# Substitutions in an antibody Fv against the Veg protein

Target, the Veg protein from Bacillota: MREIGQSIVEAKARVQKIVGIPVLVKINGGRGKSSLYHGKVTALFPSIFTVELEGGEKRTFSYSDVHTKNVLFLKSKDSD

Starting antibody Fv, heavy (VH) and light (VL) chains: VH: EVQLQQSGPELVKPGASVKISCKASGYTFTDYRMNWMKQSPEKSLEWIGEIKPKKDKTTDNQKFKAKATLTVDKSSSTAYMQLKSLTSEDSAVYYCARGTGAYWGQGTSVTVSS VL: DIVLTQSPASLAVSLGQRATISCRASESLIEYDYNELQWYQQKPGQPPKVLIYAAQYPASGVPARFSGSGSGTDFSLNIHPVEEDDIAMYFCQQKLKPPYTFGGGTKLEIK

Structure prediction before any mutation:
Amino acid sequence: MREIGQSIVEAKARVQKIVGIPVLVKINGGRGKSSLYHGKVTALFPSIFTVELEGGEKRTFSYSDVHTKNVLFLKSKDSD
Amino acid sequence: EVQLQQSGPELVKPGASVKISCKASGYTFTDYRMNWMKQSPEKSLEWIGEIKPKKDKTTDNQKFKAKATLTVDKSSSTAYMQLKSLTSEDSAVYYCARGTGAYWGQGTSVTVSS
Amino acid sequence: DIVLTQSPASLAVSLGQRATISCRASESLIEYDYNELQWYQQKPGQPPKVLIYAAQYPASGVPARFSGSGSGTDFSLNIHPVEEDDIAMYFCQQKLKPPYTFGGGTKLEIK
């Protein structure tokens, strides 16, 4: 099964494509809990990136978080 | 800080037209759709339509298609709604809102008096 | 057009108790894995403000006492415990397809 290294490269590429684009951000918590926010990816770094949520809160995620689906990015119906 | 600032109250006669403005600040205007709503005195809300500022493309509620025209001026980050052929049934508070619903203008009261 | 029927039109709740507001849609609001329903709060003298996205997800900064539930055609907004700051009109809106219609509204009062 192709796993972590290739999926992290794919995760980084996906995040790069959505920088500055309004998206839905789904954050999966423990025990099946999840949160859903409008937001944007605002900065990229080698191992992590930042997301600004609607309302001004800033969050930091790793590309591993994208690979493990702890954070997902979905198309927003309210953009452009 | 995101803000939507609407133009002031309008008192007009039947048959007139008004153009309501909605000035956006604190975000990239072309990133989000702008919505317009009507709130009647009994508090009911109606969706008039939305405009995609980047493409200058609207989706209108058929009920309001002959009444309201939505436009944008990207250079001033301002959305406009023109209401024409006003009647007393058009008396309401009108809101602009960024498409997500998190940010609304303060509302513009339109009163049509005979 | 999708019709949203809210009930009750008005309710009075004691501080600390639970308020439950219903919204019923004339057709299913499911698109993919999400229910396209939003809840709004409108306090006296203010514009509406979104509380809940996709039937169940609180917007950023919304207190935990607000929760949304339901699927398909039947939805609820719960407020528990009710506080004085919650005196407002509450609206549901469907975001499935244009025209994006609203429910008729529910007035919450403290008794």
């Amino acid at each position: 099964m192709r796993e972590i290294g290739q999926s992290i490269v794919e995760a980084k590429a996906r995040v790069q494509k959505i920088v500055g684009i309004p998206v839905l951000v789904k954050i999966n918590g423990g025990r099946g809990k999840s949160s859903l926010y409008h937001g944007k990816v605002t900065a990229l770094f080698p191992s992590i990136f930042t997301v600004e949520l609607e309302g001004g809160e800033k969050r930091t995620f790793s590309y591993s978080d994208v690979h493990t689906k702890n954070v997902l990015f979905l198309k927003s119906k309210d953009s452009d | 800080e995101v803000q939507l600032q609407q133009s002031g109250p309008e008192l007009v006669k039947p048959g007139a037209s008004v153009k309501i403005s909605c000035k956006a600040s604190g975000y990239t205007f072309t990133d989000y759709r702008m919505n317009w709503m009507k709130q009647s005195p009994e508090k009911s809300l109606e969706w008039i339509g939305e405009i995609k500022p980047k493409k200058d493309k609207t989706t209108d509620n058929q009920k309001f298609k002959a009444k309201a025209t939505l436009t944008v001026d990207k250079s001033s980050s301002t959305a406009y709604m023109q209401l024409k052929s006003l009647t007393s049934e058009d008396s309401a508070v009108y809101y602009c809102a960024r498409g997500t619903g998190a940010y609304w203008g303060q509302g513009t009261s339109v009163t049509v008096s005979s | 057009d999708i019709v949203l029927t809210q009930s009750p039109a008005s309710l009075a709740v004691s501080l600390g108790q639970r308020a439950t507001i219903s919204c019923r849609a004339s057709e299913s609001l499911i698109e993919y894995d999400y229910n396209e329903l939003q809840w709004y709060q409108q306090k006296p003298g203010q514009p509406p403000k979104v509380l809940i996205y996709a039937a169940q997800y609180p917007a950023s900064g919304v207190p935990a006492r607000f929760s949304g539930s339901g699927s398909g055609t039947d939805f609820s907004l719960n407020i528990h415990p009710v506080e004085e700051d919650d005196i407002a009109m509450y609206f549901c809106q469907q975001k499935l397809k244009p025209p994006y219609t609203f429910g008729g509204g529910t007035k919450l009062e403290i008794k």

The site combines a strand surface of the target, including Leu36, His38 and Lys40, with loop residues Pro22 and Glu54 and the terminal stretch from Lys77 to Asp80. Residues labeled heavy or light belong to the antibody, and numbering is sequential along each chain. All structures and binding effects are model predictions, and experiments could show otherwise.

## Trial 1

Heavy Lys52Arg (CDR-H2) with heavy Arg98Lys (CDR-H3) is predicted to be favorable for binding. Both preserve a positive charge beside an acidic target residue: position 52 still packs against Asp80, and position 98 keeps its salt bridge to Glu54. Heavy Thr100 loses its packing against target Asp78, so the contacts do not explain the gain. Both substitutions are carried forward.

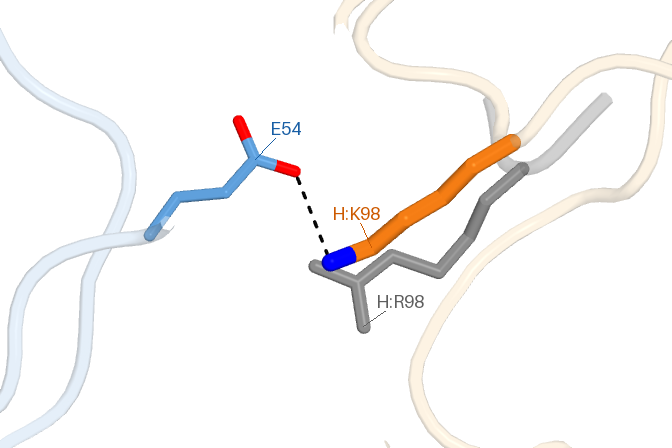
Heavy Arg98Lys beside target Glu54, with the old side chain gray, the new one orange and the target blue. Throughout, dashed lines are the polar contacts of just the one model drawn; only those that persist from model to model count as bonds in the text.

## Trial 2

The variant with heavy Lys55Tyr (CDR-H2) and Thr100Tyr (CDR-H3) is predicted to bind much more weakly. No reliable pose emerges, so the new contacts are unknown. In the running best, heavy Lys55 only grazes target Asp80, whereas heavy Thr100 packs against target His38 and Glu54 and hydrogen-bonds to the latter. A tyrosine ring may not fit there. Neither substitution is kept.

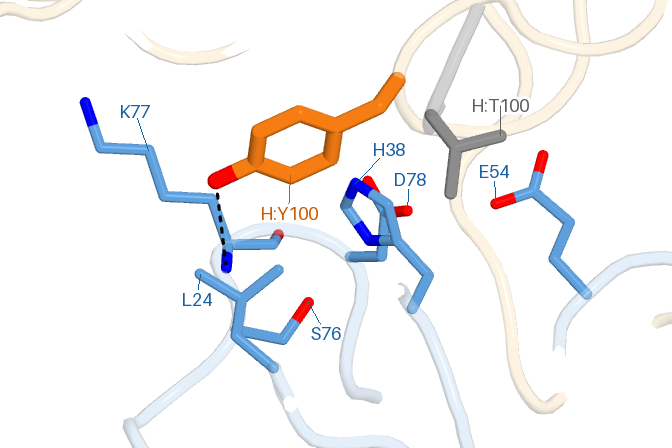
Heavy Thr100Tyr near target His38, Glu54 and Asp78.

## Trial 3

If the binder acquires heavy Tyr32Thr (CDR-H1) and Thr100Tyr, the complex is expected to be far less stable. Again the pose is unresolved. The shared Thr100Tyr is a suspect, but this variant also removes the heavy Tyr32 ring that rests on target Pro22. The running best is unchanged.

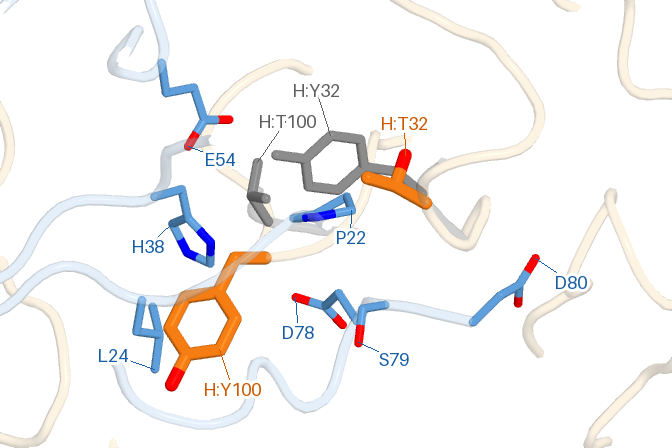
Heavy Thr100Tyr and Tyr32Thr near target Pro22, His38 and Glu54.

## Trial 4

When heavy Lys54Arg (CDR-H2) and light Tyr34Leu and Glu36Tyr (CDR-L1) enter the running best, predicted binding improves. Light Tyr36 packs against target Lys77, which the glutamate only brushed, plausibly because a ring suits lysine's long hydrocarbon stem.

Light Leu34 gives up tyrosine's hydrogen bond to target Lys26 and most contact with Leu74, and light Lys95 loses a backbone hydrogen bond to target Lys77. Heavy Arg54 keeps the backbone hydrogen bond to target Asp80 but not the packing. Individual contributions are unresolved, and all three substitutions are carried forward.

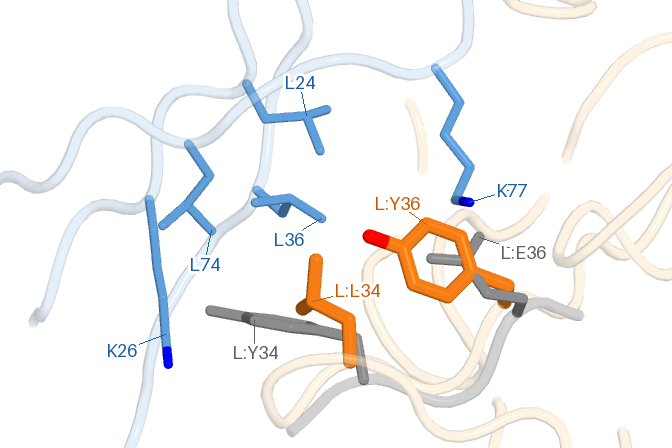
Light Tyr34Leu and Glu36Tyr near target Lys26, Leu74 and Lys77.

## Trial 5

For this binder, heavy Gly99Ser (CDR-H3) with light Leu34Pro is roughly binding-neutral in the model. Heavy Ser99 packs against target Asp78 and hydrogen-bonds to its backbone, where glycine made little contact. Heavy Tyr32 also reaches target Asp78, and light Asp33 gains a salt bridge to target Lys26. Light Pro34 loses leucine's marginal contacts with target Leu24 and Leu74. Gains and losses may cancel, and the pair is not adopted.

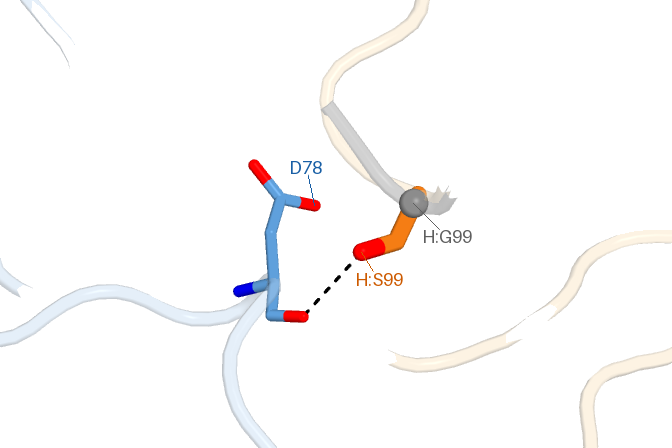
Heavy Gly99Ser beside target Asp78.

## Trial 6

Heavy Asp31Leu and Arg33Leu (CDR-H1) with light Glu31Tyr (CDR-L1), set against the running best, leave the predicted advantage with the running best. Salt bridges disappear between heavy Asp31 and target Lys40 and between light Glu31 and target Lys77. Heavy Leu33 retains packing and its backbone bond to target Asp78, but cannot supply arginine's hydrogen bonds to the backbone of target Lys77 and Ser79. These polar losses probably account for the decline.

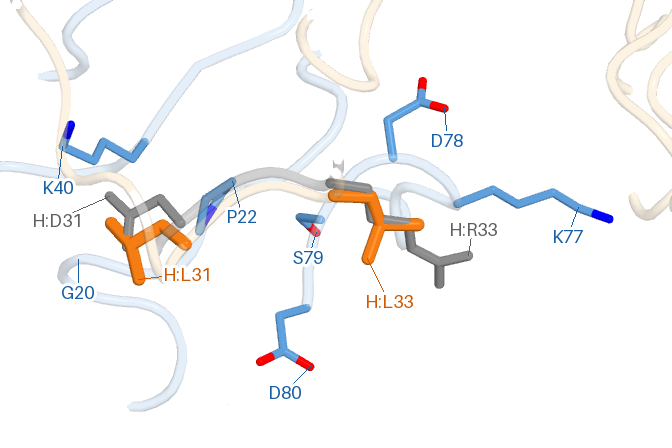
Heavy Arg33Leu and Asp31Leu near target Lys40, Lys77, Asp78 and Ser79.

## Trial 7

Heavy Thr100Phe with light Lys95Arg (CDR-L3) is predicted to be strongly unfavorable for binding. Heavy Phe100 still packs against target His38 and Glu54 and adds contact with Asp78, but lacks threonine's hydrogen bond to Glu54. Light Tyr53, a framework residue, also loses its bond to target Glu54. Light Arg95 fails to keep the salt bridge to target Asp78, suggesting that geometry matters as well as charge. The pair is dropped.

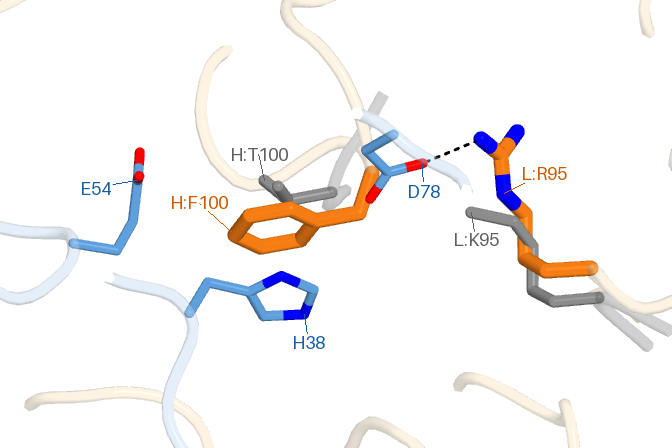
Heavy Thr100Phe and light Lys95Arg near target His38, Glu54 and Asp78.

## Trial 8

All told, the heavy Tyr32Val and light Glu31Gln variant is expected to bind far more weakly. Heavy Val32 no longer packs on target Pro22 and only skims the terminal stretch. Light Gln31 replaces the salt bridge to target Lys77 with a hydrogen bond. Either the missing ring or the missing charge could be responsible, and neither substitution is retained.

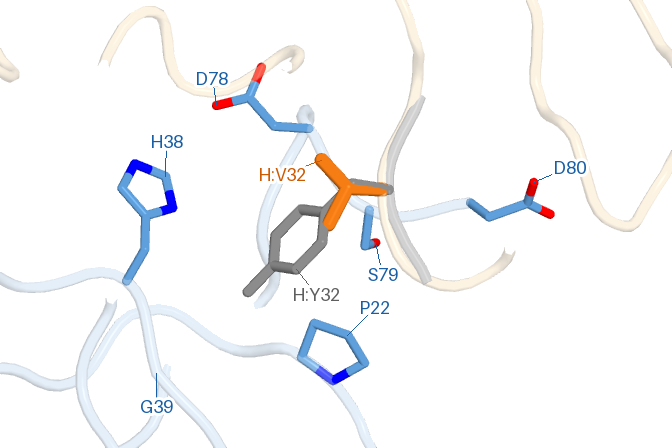
Heavy Tyr32Val near target Pro22, Asp78, Ser79 and Asp80.

## Trial 9

With heavy Gly99Leu, light Tyr36Asn and light Pro58Val (CDR-L2), the modeled complex becomes much less stable. Light Asn36 gives up the packing on target Lys77, and light Val58 loses a faint contact with target Leu36. Heavy Leu99 adds no real contact with target Asp78, while neighboring heavy Thr100 loses its hydrogen bond to target Glu54 and light Tyr53 leaves target His38. Bulk at position 99 may disturb the loop. The running best stands.

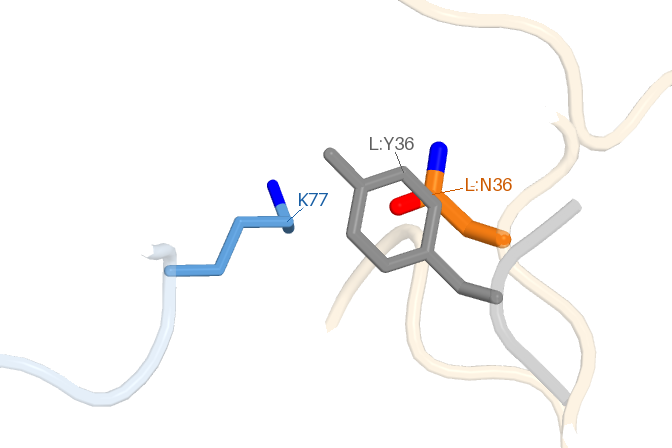
Light Tyr36Asn beside target Lys77.

## Trial 10

On introducing heavy Asp31Glu and light Tyr57Asn (CDR-L2), predicted binding declines. Heavy Glu31 reproduces aspartate's contacts, including the salt bridge to target Lys40. Light Tyr57 lies across target Ser34, Ser35 and Leu36, whereas asparagine contacts only Leu36, albeit with a new hydrogen bond to its backbone. Reduced coverage of the strand is the likelier cause. Both substitutions are discarded.

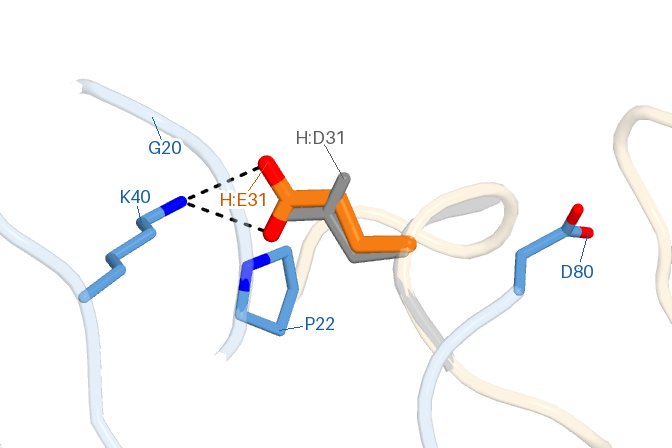
Heavy Asp31Glu near target Pro22, Lys40 and Asp80.

## Trial 11

Heavy Tyr32Phe and Gly99Lys with light Leu34Asp are predicted to hinder binding greatly. Heavy Phe32 still rests on target Pro22, heavy Lys99 packs against target Asp78, and heavy Arg52 gains a salt bridge to target Asp80. The losses look modest: light Asp34 has no lasting contact, and heavy Arg33 stops packing on target Ser79. The contacts do not explain so large a drop. None of the substitutions is kept.

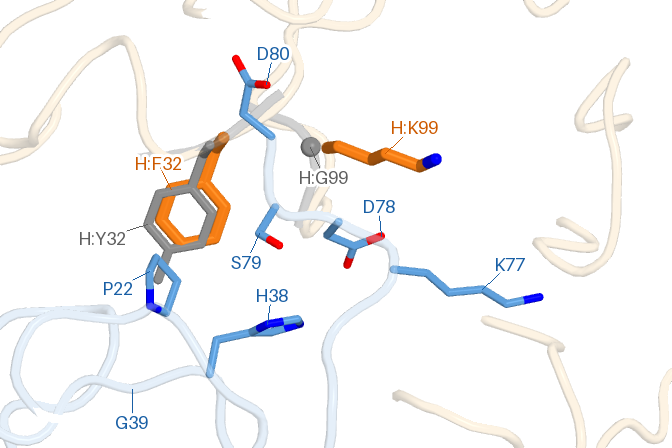
Heavy Tyr32Phe and Gly99Lys near target Pro22 and Asp78.

## Trial 12

Comparing heavy Tyr32Thr, heavy Arg52His and light Glu31Ser with the running best gives the running best a large predicted advantage. Heavy Thr32 loses the packing on target Pro22, and light Ser31 loses the salt bridge to target Lys77. Heavy His52 trades packing on target Asp80 for a hydrogen bond to the Ser79 backbone. Heavy Asp31 and Arg33 also lose hydrogen bonds to the target's terminal stretch, suggesting a generally looser grip on it.

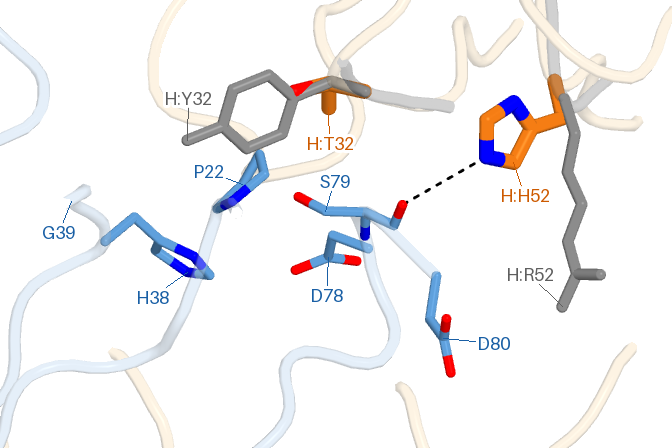
Heavy Tyr32Thr and Arg52His near target Pro22, Ser79 and Asp80.

## Trial 13

Heavy Tyr32Phe, Arg54Tyr and Thr100Met together are computed to be highly unfavorable for binding. The model finds no dependable pose. The original residues contact target Pro22, Asp80 and Glu54, respectively, and the effect cannot be assigned among them, although it fits poor tolerance of larger side chains at heavy position 100. The variant is set aside.

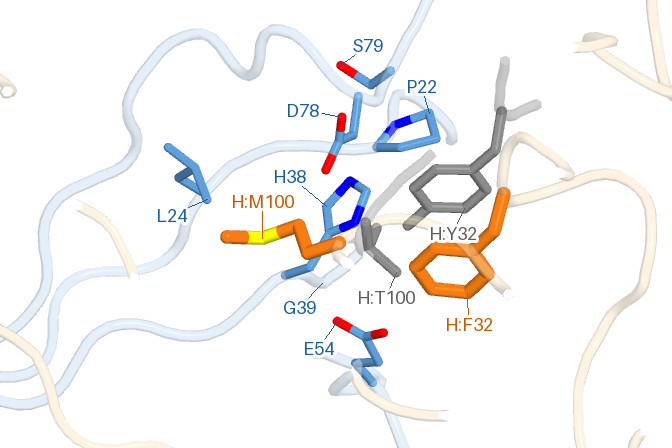
Heavy Thr100Met and Tyr32Phe near target Pro22, His38 and Glu54.

## Trial 14

Overall, the heavy Asp56Gly (CDR-H2) and Gly99Ser variant is predicted to bind more strongly. As in trial 5, heavy Ser99 hydrogen-bonds to the backbone of target Asp78, and both it and heavy Tyr32 pack against that residue. Heavy position 56 has no sustained contact before or after, but nearby heavy Pro53 and Arg54 now pack on target Asp80. Glycine may relax the loop or remove repulsion from the acidic terminus. Neither substitution is tested alone, and both are carried forward.

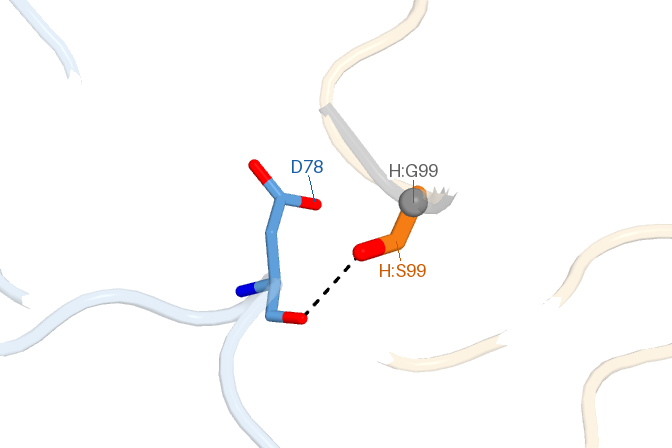
Heavy Gly99Ser next to target Asp78.

## Trial 15

Should the binder acquire light Tyr36Glu and Tyr57Ile, the complex is expected to be much less stable. Restoring light Glu36 removes the packing on target Lys77 without forming a salt bridge, although light Lys95 regains its backbone hydrogen bond there. Light Ile57 contacts target Ser35 and Leu36 but not Ser34. The result is consistent with a preference for broad rings at one or both positions, and the tyrosines stay.

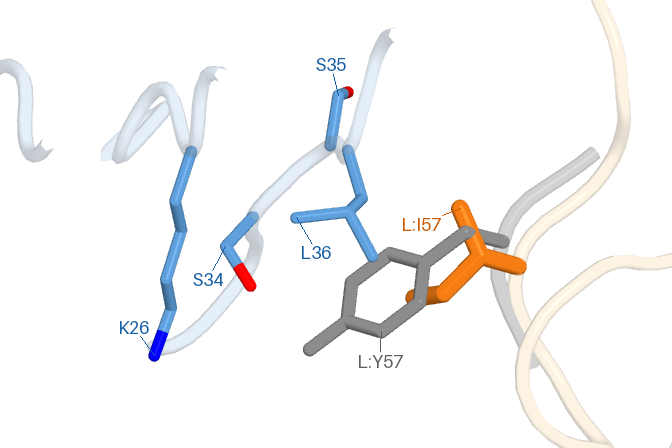
Light Tyr57Ile near target Ser34, Ser35 and Leu36.

## Trial 16

When heavy Thr100Asn and light Lys95His are introduced, predicted binding falls sharply. Heavy Asn100 leaves target His38 and Glu54 and hydrogen-bonds to Asp78 instead, so polarity alone seems not to replace threonine. Light His95 loses the salt bridge to target Asp78. The hydrogen bonds from heavy Ser99 to target Asp78 and from light Tyr53 to target Glu54 also disappear. The pair is not adopted.

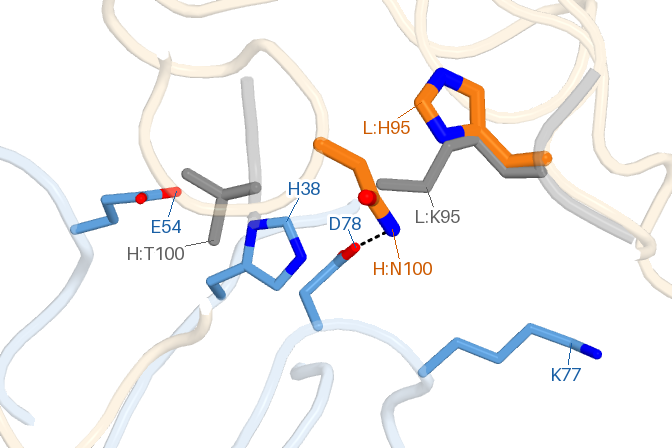
Heavy Thr100Asn and light Lys95His near target His38, Glu54 and Asp78.

## Final design and target preferences

The best design is that of trial 14, carrying heavy Lys52Arg, Lys54Arg, Asp56Gly, Arg98Lys and Gly99Ser with light Tyr34Leu and Glu36Tyr. It is predicted to bind far better than the starting antibody, and its interface is modeled with confidence.

Final sequences: VH: EVQLQQSGPELVKPGASVKISCKASGYTFTDYRMNWMKQSPEKSLEWIGEIRPRKGKTTDNQKFKAKATLTVDKSSSTAYMQLKSLTSEDSAVYYCAKSTGAYWGQGTSVTVSS VL: DIVLTQSPASLAVSLGQRATISCRASESLIEYDLNYLQWYQQKPGQPPKVLIYAAQYPASGVPARFSGSGSGTDFSLNIHPVEEDDIAMYFCQQKLKPPYTFGGGTKLEIK

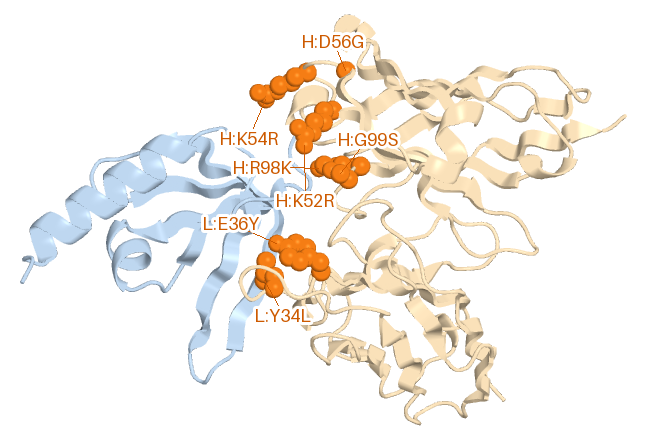
The final complex, with the target pale blue, the binder pale orange and side chains that differ from the start as orange spheres.

The predictions favor matched charges: acidic heavy 31 and light 31 opposite target Lys40 and Lys77, and lysines at heavy 98 and light 95 opposite target Glu54 and Asp78. Arginines at heavy 33, 52 and 54 hold the target's terminal stretch through hydrogen bonds and packing.

They also favor small hydroxyl side chains in CDR-H3, with heavy Ser99 at the target Asp78 backbone and heavy Thr100 at target His38 and Glu54. Tyrosines supply broad packing: heavy 32 on target Pro22, light 36 on target Lys77, light 53 on target His38 and light 57 along target Ser34 to Leu36.

Changes to avoid are replacing heavy Thr100, placing long side chains at heavy 99, shrinking the tyrosines at heavy 32, light 36 or light 57, and disrupting the salt bridges. Because every trial combines substitutions, these predicted preferences rest on recurring patterns and modeled contacts, not on isolated effects.